# A nanobody against hydrogenase maturation factor HypA

Our target was hydrogenase maturation factor HypA from Actinomycetes.

Target sequence: MHELSLCRSIAGIATRAAGGRRVERVQLDVGHLRQVVPETLVYCWGVVCEQTPQLAGSRLDVTSIPAVLDCRRCGAETTLTGLPIIVCSACGTNDVAVRSGEEFLVRSMDVATTEGYDRDG

Starting nanobody, numbered sequentially: QVQLQESGGGLVQPGGSLRLSCAASGSISDNYEMGWYRQTPGNQRELVATISSGGIINYADSLKGRFTISRENAENTVYLQMNSLKPEDTAIYYCKYVDFISPLFAIKYWGQGTQVTVSS

The predicted pose of the binder on its target:
């Protein structure tokens, strides 16, 4: 599952950055062109957190970033709302620059400053 | 790693004053923000005041004039002076420290909180 693999990657980033502290929240920016479903990411986050005590109970907040194209041919701005067809809506050219929509990035994390999680050996 | 210690909360009569302190220790960065948030049962944490490492201060609009944030630079300690306290100021007050690791990534550290109660 693509979203589950992404959540495992996010979990790795979060646990390394939190340095042994309990993670309360992860803020993720996901571009439209990544073609992931935010609700599925949130579900998969729950699955990953069940196996990761440091992340237990944490929230994954997903911000969707729209796909915006700048046309190099006619200068028009195109916002994609459906399938990621990378063409200018005004003139049809594929000679476009992607201004946004490719994001996949942990923007921030919220961590507790008390001892974070109980690792039962 | 950053540790936060809040103190200064307690019980006070309406119209009274309290001063909260939050000491940050550990690996303190050069580019950070510290501040205070408060939370009542059933609600999300709300902004009270922040101060950046560069000295930029921001307040929640409704609290401006009654609350003052300040910083002791040498000790990485921020203070929240709360004057003219009202029953609606009753909440748990959390210290928050934000480490701006890069323009694209920040880690937000939360203290355990200190209770402020303004008696009716």
């Amino acid at each position: 599952m693509h979203e589950l693999s992404l959540c495992r990657s996010i979990a790795g980033i979060a646990t390394r950055a939190a340095g042994g502290r309990r993670v309360e929240r992860v803020q993720l920016d996901v571009g439209h062109l990544r073609q992931v479903v935010p609700e599925t990411l949130v579900y998969c986050w729950g699955v990953v957190c069940e196996q990761t005590p440091q992340l237990a109970g944490s929230r994954l907040d997903v911000t969707s970033i729209p796909a915006v194209l700048d046309c190099r041919r006619c200068g028009a701005e195109t916002t994609l709302t459906g399938l990621p067809i990378i063409v200018c809506s005004a003139c049809g050219t594929n000679d476009v620059a992607v201004r946004s929509g490719e994001e996949f990035l942990v923007r921030s994390m919220d961590v507790a400053t008390t001892e974070g999680y109980d690792r039962d050996g | 790693q950053v540790q936060l210690q809040e103190s200064g909360g307690g019980l006070v009569q309406p119209g009274g004053s309290l001063r909260l302190s939050c000491a940050a220790s550990g690996s303190i960065s050069d580019n950070y923000e510290m501040g205070w948030y408060r939370q009542t049962p059933g609600n999300q944490r709300e902004l009270v005041a922040t101060i950046s490492s560069g000295g930029i201060i921001n307040y929640a609009d409704s609290l401006k004039g009654r609350f003052t944030i300040s910083r002791e630079n040498a000790e990485n300690t921020v203070y929240l002076q709360m004057n003219s306290l009202k029953p609606e100021d009753t909440a748990i007050y959390y210290c928050k420290y934000v480490d701006f690791i890069s323009p694209l990534f920040a880690i937000k550290y939360w203290g355990q909180g200190t209770q402020v109660t303004v008696s009716s």

Every structure and binding effect you will meet here was computed, and none was measured.

## Y109A

We began in the binder's CDR3 with Y109A, which underperformed the starting design in silico. Tyr109 had rested against the target's Arg21, Val111 and Thr113, and with alanine no reliable binding pose emerged. A methyl group was probably too small to cover that patch, so the starting sequence remained our working design.

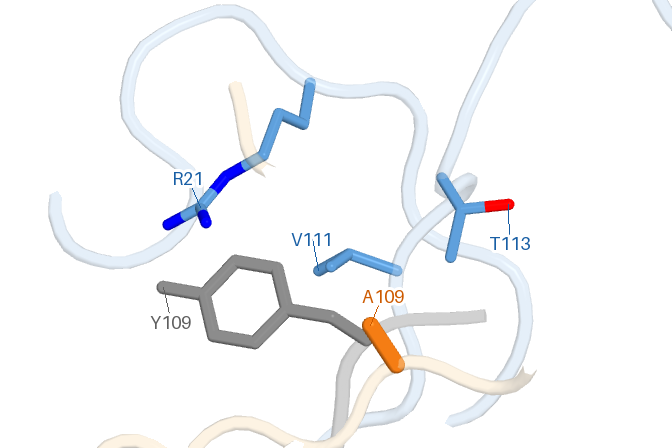
Y109A beside the target's Arg21, Val111 and Thr113, with the old side chain gray, the new one orange and target residues blue. Each close-up shows one of several predicted models, with close polar atoms joined by dashes; the text goes by what most predictions agree on, which may be fewer bonds.

## Y109I

At the same position, Y109I outperformed the working design in silico and replaced it. Isoleucine touched the same target residues as tyrosine, suggesting that nonpolar bulk could serve without a ring or hydroxyl.

Contacts also shifted elsewhere. The binder's Gln1 and Leu4 gained hydrogen bonds to the target's Gly19 and Thr113, respectively, and its Leu104 met the target's Leu105. Meanwhile, the binder's Ile107 lost touch with Val111, and its Trp110 gave up a hydrogen bond to Thr113.

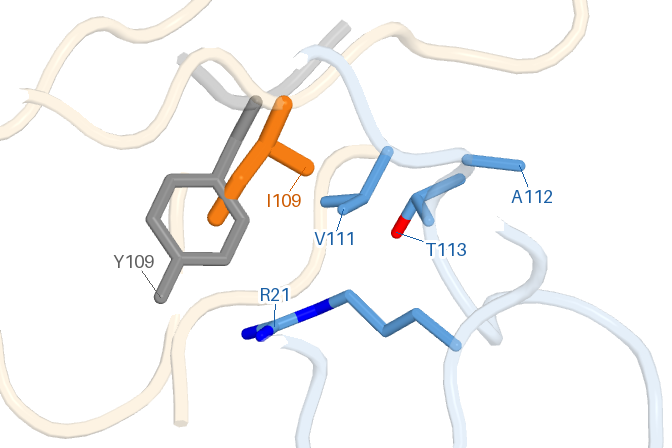
Y109I with the target's Arg21, Val111, Ala112 and Thr113.

## I107L

Next in CDR3 came I107L, which outperformed the working design in silico and was carried forward. Isoleucine had been touching the target's helical Ala17, whereas leucine lay against Met109 and Val111 on a target strand. Moving the branch one carbon farther from the backbone may have suited that hydrophobic surface.

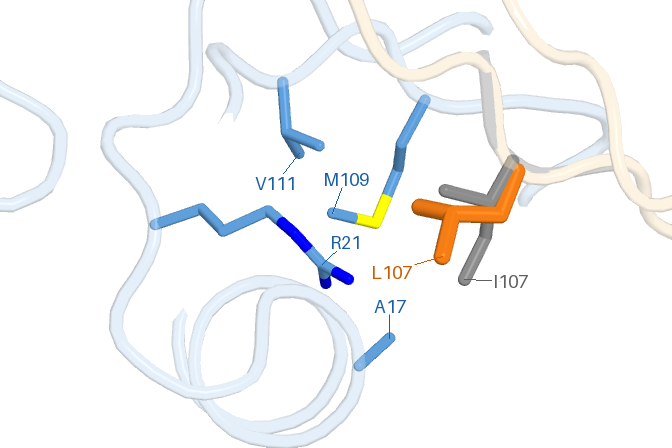
I107L with the target's Ala17, Arg21, Met109 and Val111.

## A106I, L107V and I109P

Together, A106I, L107V and I109P underperformed badly in silico, and we kept the working design. The binder's Ala106 had made backbone hydrogen bonds with the target's Arg107 and Met109, while its Leu107 and Ile109 supplied packing. The mutant had no dependable pose. Proline, lacking an amide hydrogen, might have disturbed this strand-like pairing, but we could not single out one mutation.

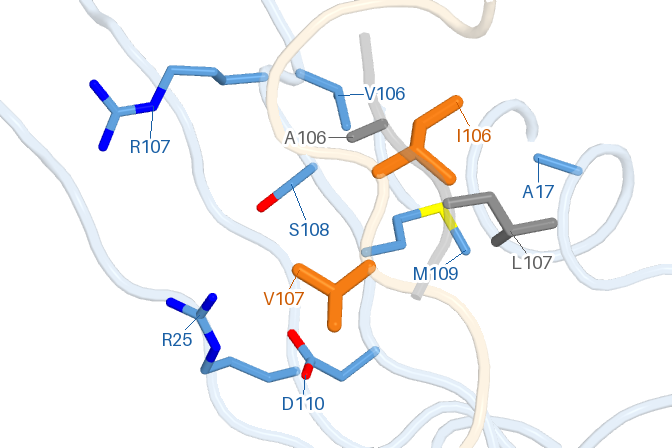
A106I and L107V laid onto the earlier design's pose, near the target's Ala17 and Arg107 through Asp110.

## L107S

The L107S mutant underperformed by a wide margin in silico and was dropped. Leucine had covered the target's Met109 and Val111; with serine, the binder could not be placed with confidence. A small polar side chain was presumably a poor partner for those greasy residues.

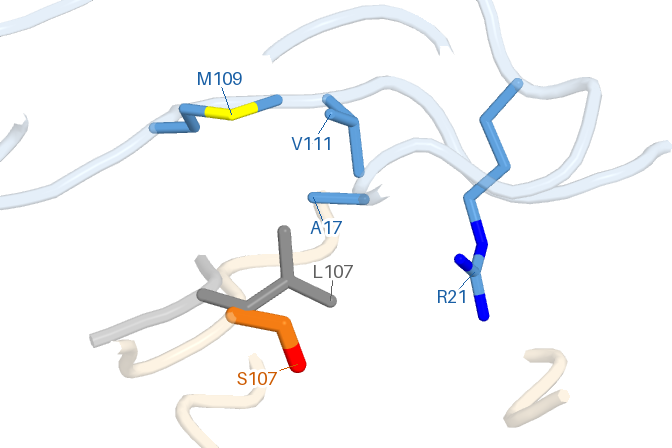
L107S superimposed on the earlier pose, with the target's Ala17, Arg21, Met109 and Val111.

## F105L

With F105L, the binder severely underperformed in silico, so phenylalanine stayed. Its CDR3 ring had spread across the target's Ala17 and the stretch from Val106 to Met109. Leucine left no trustworthy pose, suggesting that this site needed a broad, flat side chain as well as a hydrophobic one.

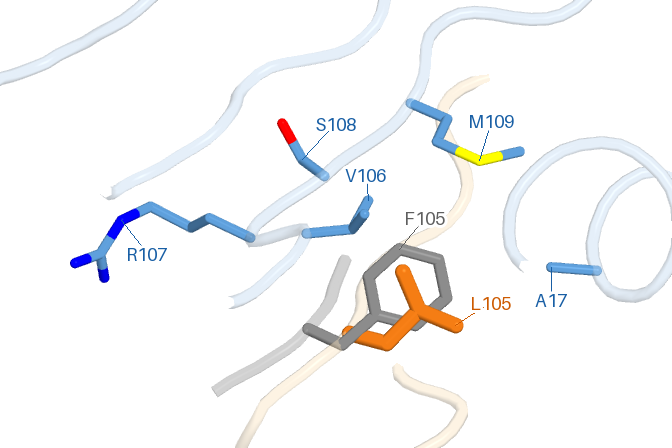
F105L with the target's Ala17 and Val106 through Met109.

## A106G, K108E and I109V

The combination of A106G, K108E and I109V also underperformed heavily in silico and was set aside. The binder's Lys108 had packed against the target's Asp110 and paired through its backbone with Met109 and Val111, though it sat near the similarly charged Arg25.

You might expect glutamate to relieve that repulsion, but it would also bring negative charge toward Asp110. Glycine could have loosened the backbone, and valine reduced the packing. With no convincing pose, these remained guesses.

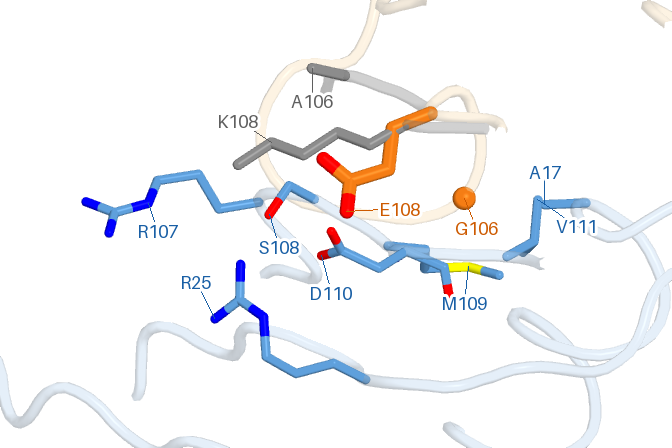
K108E and A106G placed on the earlier pose, near the target's Arg25 and Arg107 through Val111.

## F105L, A106Q and I109V

A mutant carrying F105L, A106Q and I109V greatly underperformed the working design in silico and went no further. It shrank both of the binder's packing residues at 105 and 109, and no credible pose remained. Since F105L alone had been similarly damaging, we learned little about glutamine or valine.

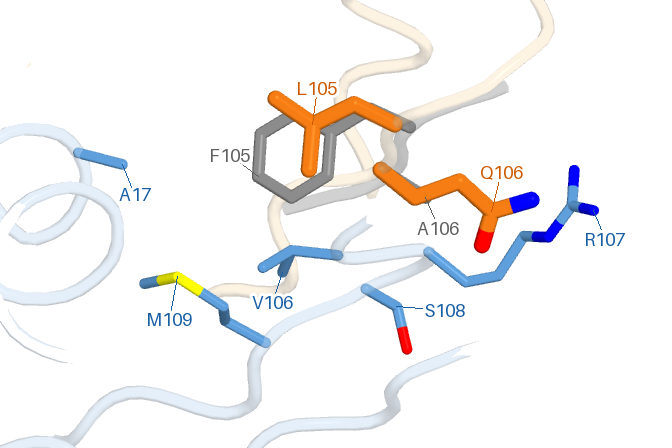
F105L and A106Q with the target's Ala17 and Val106 through Met109.

## K96H, F105M and A106L

K96H, F105M and A106L together underperformed sharply in silico, leaving the working design unchanged. In the binder's CDR3, Lys96 had only grazed the target's Asp110, and histidine made no lasting contact. Leu106 kept the backbone hydrogen bonds and added packing against the target's Ser108.

The binder's Met105 still touched the target's Val106 and Met109 and reached Ile13, but lost the ring's contacts with Ala17, Arg107 and Ser108. That loss was a plausible cause, although this mutant did not isolate it.

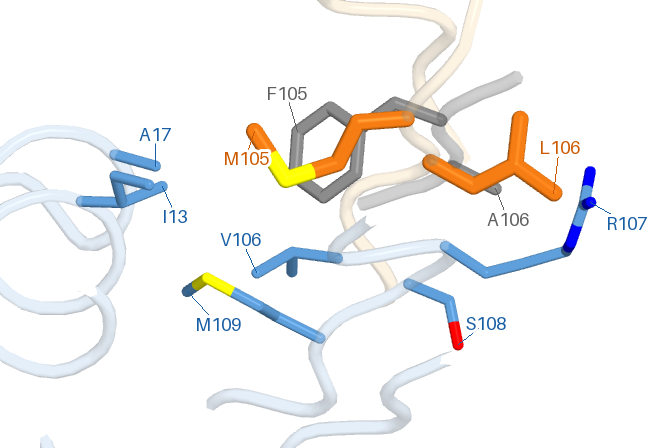
F105M and A106L with the target's Ile13, Ala17 and Val106 through Met109.

## A106P

On its own, A106P underperformed drastically in silico, and we retained alanine. That residue had bonded through its backbone to the target's Arg107 and Met109, and the mutant yielded no reliable pose. Proline cannot donate a backbone hydrogen bond, so it probably broke the pairing.

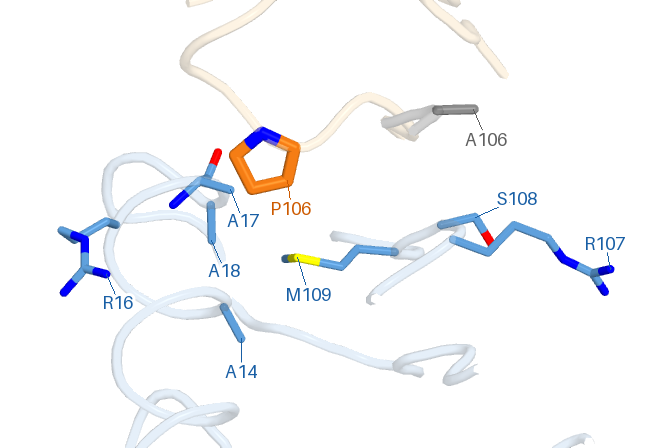
A106P overlaid on the earlier pose, with target residues including Ala17, Arg107, Ser108 and Met109.

## F105L, L107F and I109R

We then came to F105L, L107F and I109R, a mutant that underperformed markedly in silico and was discarded. The binder's side chains at all three positions had packed on the target, and now its placement was uncertain. Arginine might have been repelled by the target's Arg21, but F105L could already account for the result.

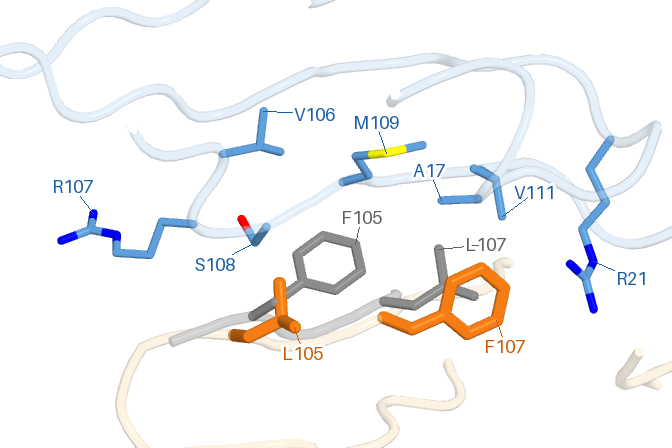
F105L and L107F laid onto the earlier pose, with target residues including Ala17, Val106, Met109 and Val111.

## L107F

L107F by itself underperformed by a large margin in silico, so leucine remained. The contacts with the target's Met109 and Val111 gave way to an unresolved pose. Phenylalanine is hydrophobic too, but its rigid ring may have been too bulky between the target's helix and strand.

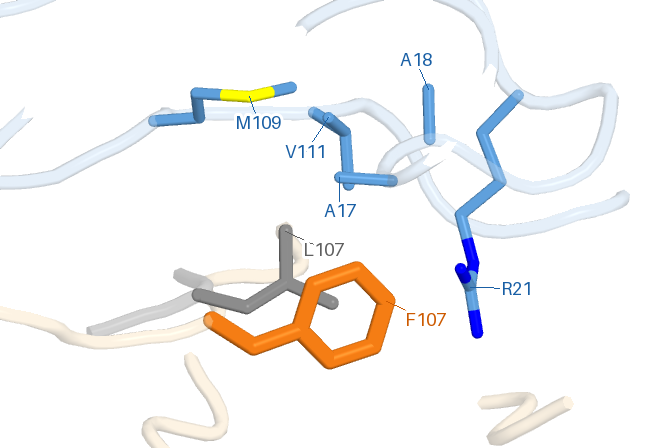
L107F modelled on the earlier pose, with the target's Ala17, Ala18, Arg21, Met109 and Val111.

## K96R, A106T and L107M

The mutant combining K96R, A106T and L107M outperformed the working design in silico and took its place. The binder's Met107 kept leucine's contacts with the target's Met109 and Val111 and also reached Ala17. Thr106 preserved the backbone hydrogen bonds, and threonine generally suits extended strands.

The binder's Arg96 had no persistent target contact, and its Val2 lost a hydrogen bond to the target's Arg21. We could not assign the gain to any one mutation.

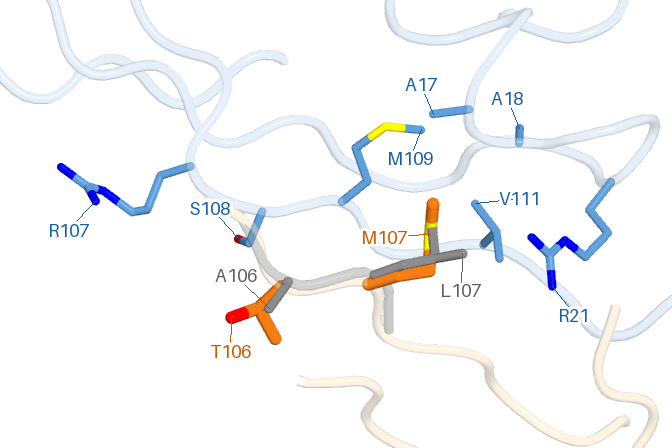
L107M and A106T with target residues including Ala17, Arg107, Met109 and Val111.

## M107L

Reverting with M107L roughly matched the working design in silico, and methionine stayed. Leucine held the target's Met109 and Val111 but let go of Ala17, while the binder's Val2 regained its bond to Arg21. The earlier gain therefore seemed to owe more to K96R, A106T or both, though their contacts did not explain it.

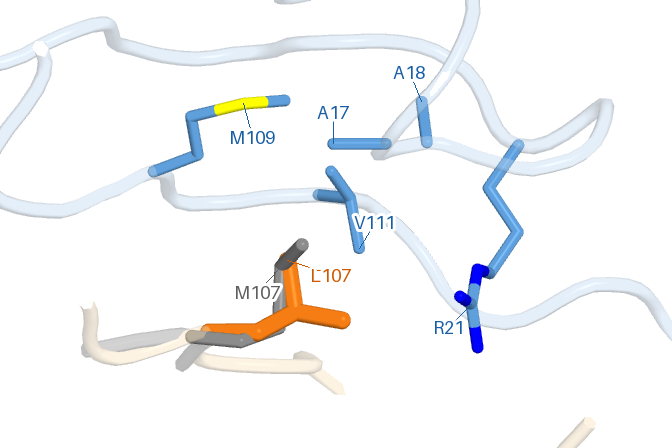
M107L with the target's Ala17, Ala18, Arg21, Met109 and Val111.

## F105L with Arg96, Thr106 and Met107

In this newer background, F105L again strongly underperformed in silico and was not kept. This time we had a pose to inspect. Leucine still touched the target's Val106, Ser108 and Met109 but lost Arg107, and the binder's neighboring Leu104 came away from the target's Leu105. The ring may thus have supported packing beyond its own.

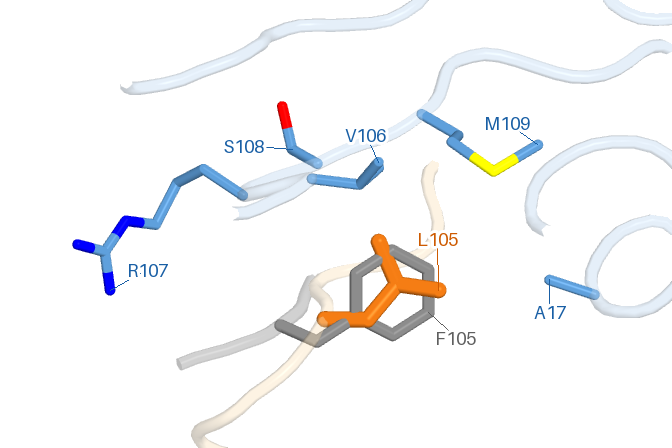
F105L with the target's Ala17 and Val106 through Met109.

## The resulting design and what HypA wants

The best design carried K96R, A106T, I107M and Y109I. It far outperformed the start in silico, although its predicted interface was only moderately confident.

Final sequence: QVQLQESGGGLVQPGGSLRLSCAASGSISDNYEMGWYRQTPGNQRELVATISSGGIINYADSLKGRFTISRENAENTVYLQMNSLKPEDTAIYYCRYVDFISPLFTMKIWGQGTQVTVSS

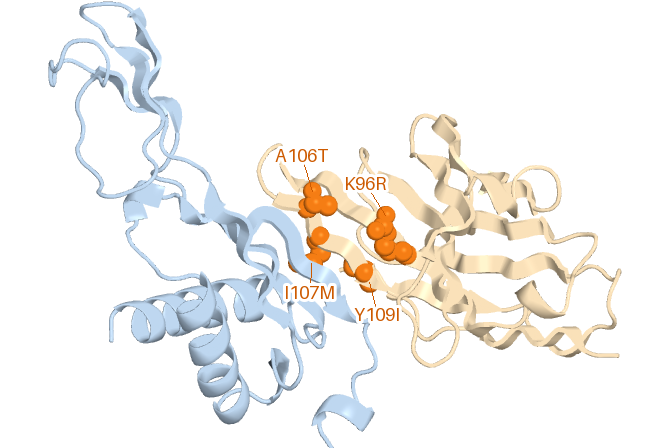
The final complex, with the target pale blue, the binder pale orange and side chains that differ from the start as orange spheres.

So what should you take away? The predictions favored a binder that paired with the target's strand, using backbone hydrogen bonds from binder positions 106, 108 and 110 to the target's Arg107, Met109, Val111 and Thr113. The framework's Arg45 added a salt bridge to the target's Glu24, which no mutant tested.

Along that pairing, they favored phenylalanine at binder position 105 and a residue able to donate a backbone hydrogen bond at 106, such as alanine or threonine. Position 107 did best with a flexible, medium-sized hydrophobic side chain, leucine or methionine, over the target's Met109 and Val111. Position 109 needed nonpolar bulk against the target's Arg21, Val111 and Thr113, with isoleucine preferred to tyrosine. The binder's Lys108 and Arg96 were never varied alone, so their roles stayed open.

For predicted binding, the things to avoid were losing the ring at 105, proline at 106, serine or phenylalanine at 107, and alanine at 109.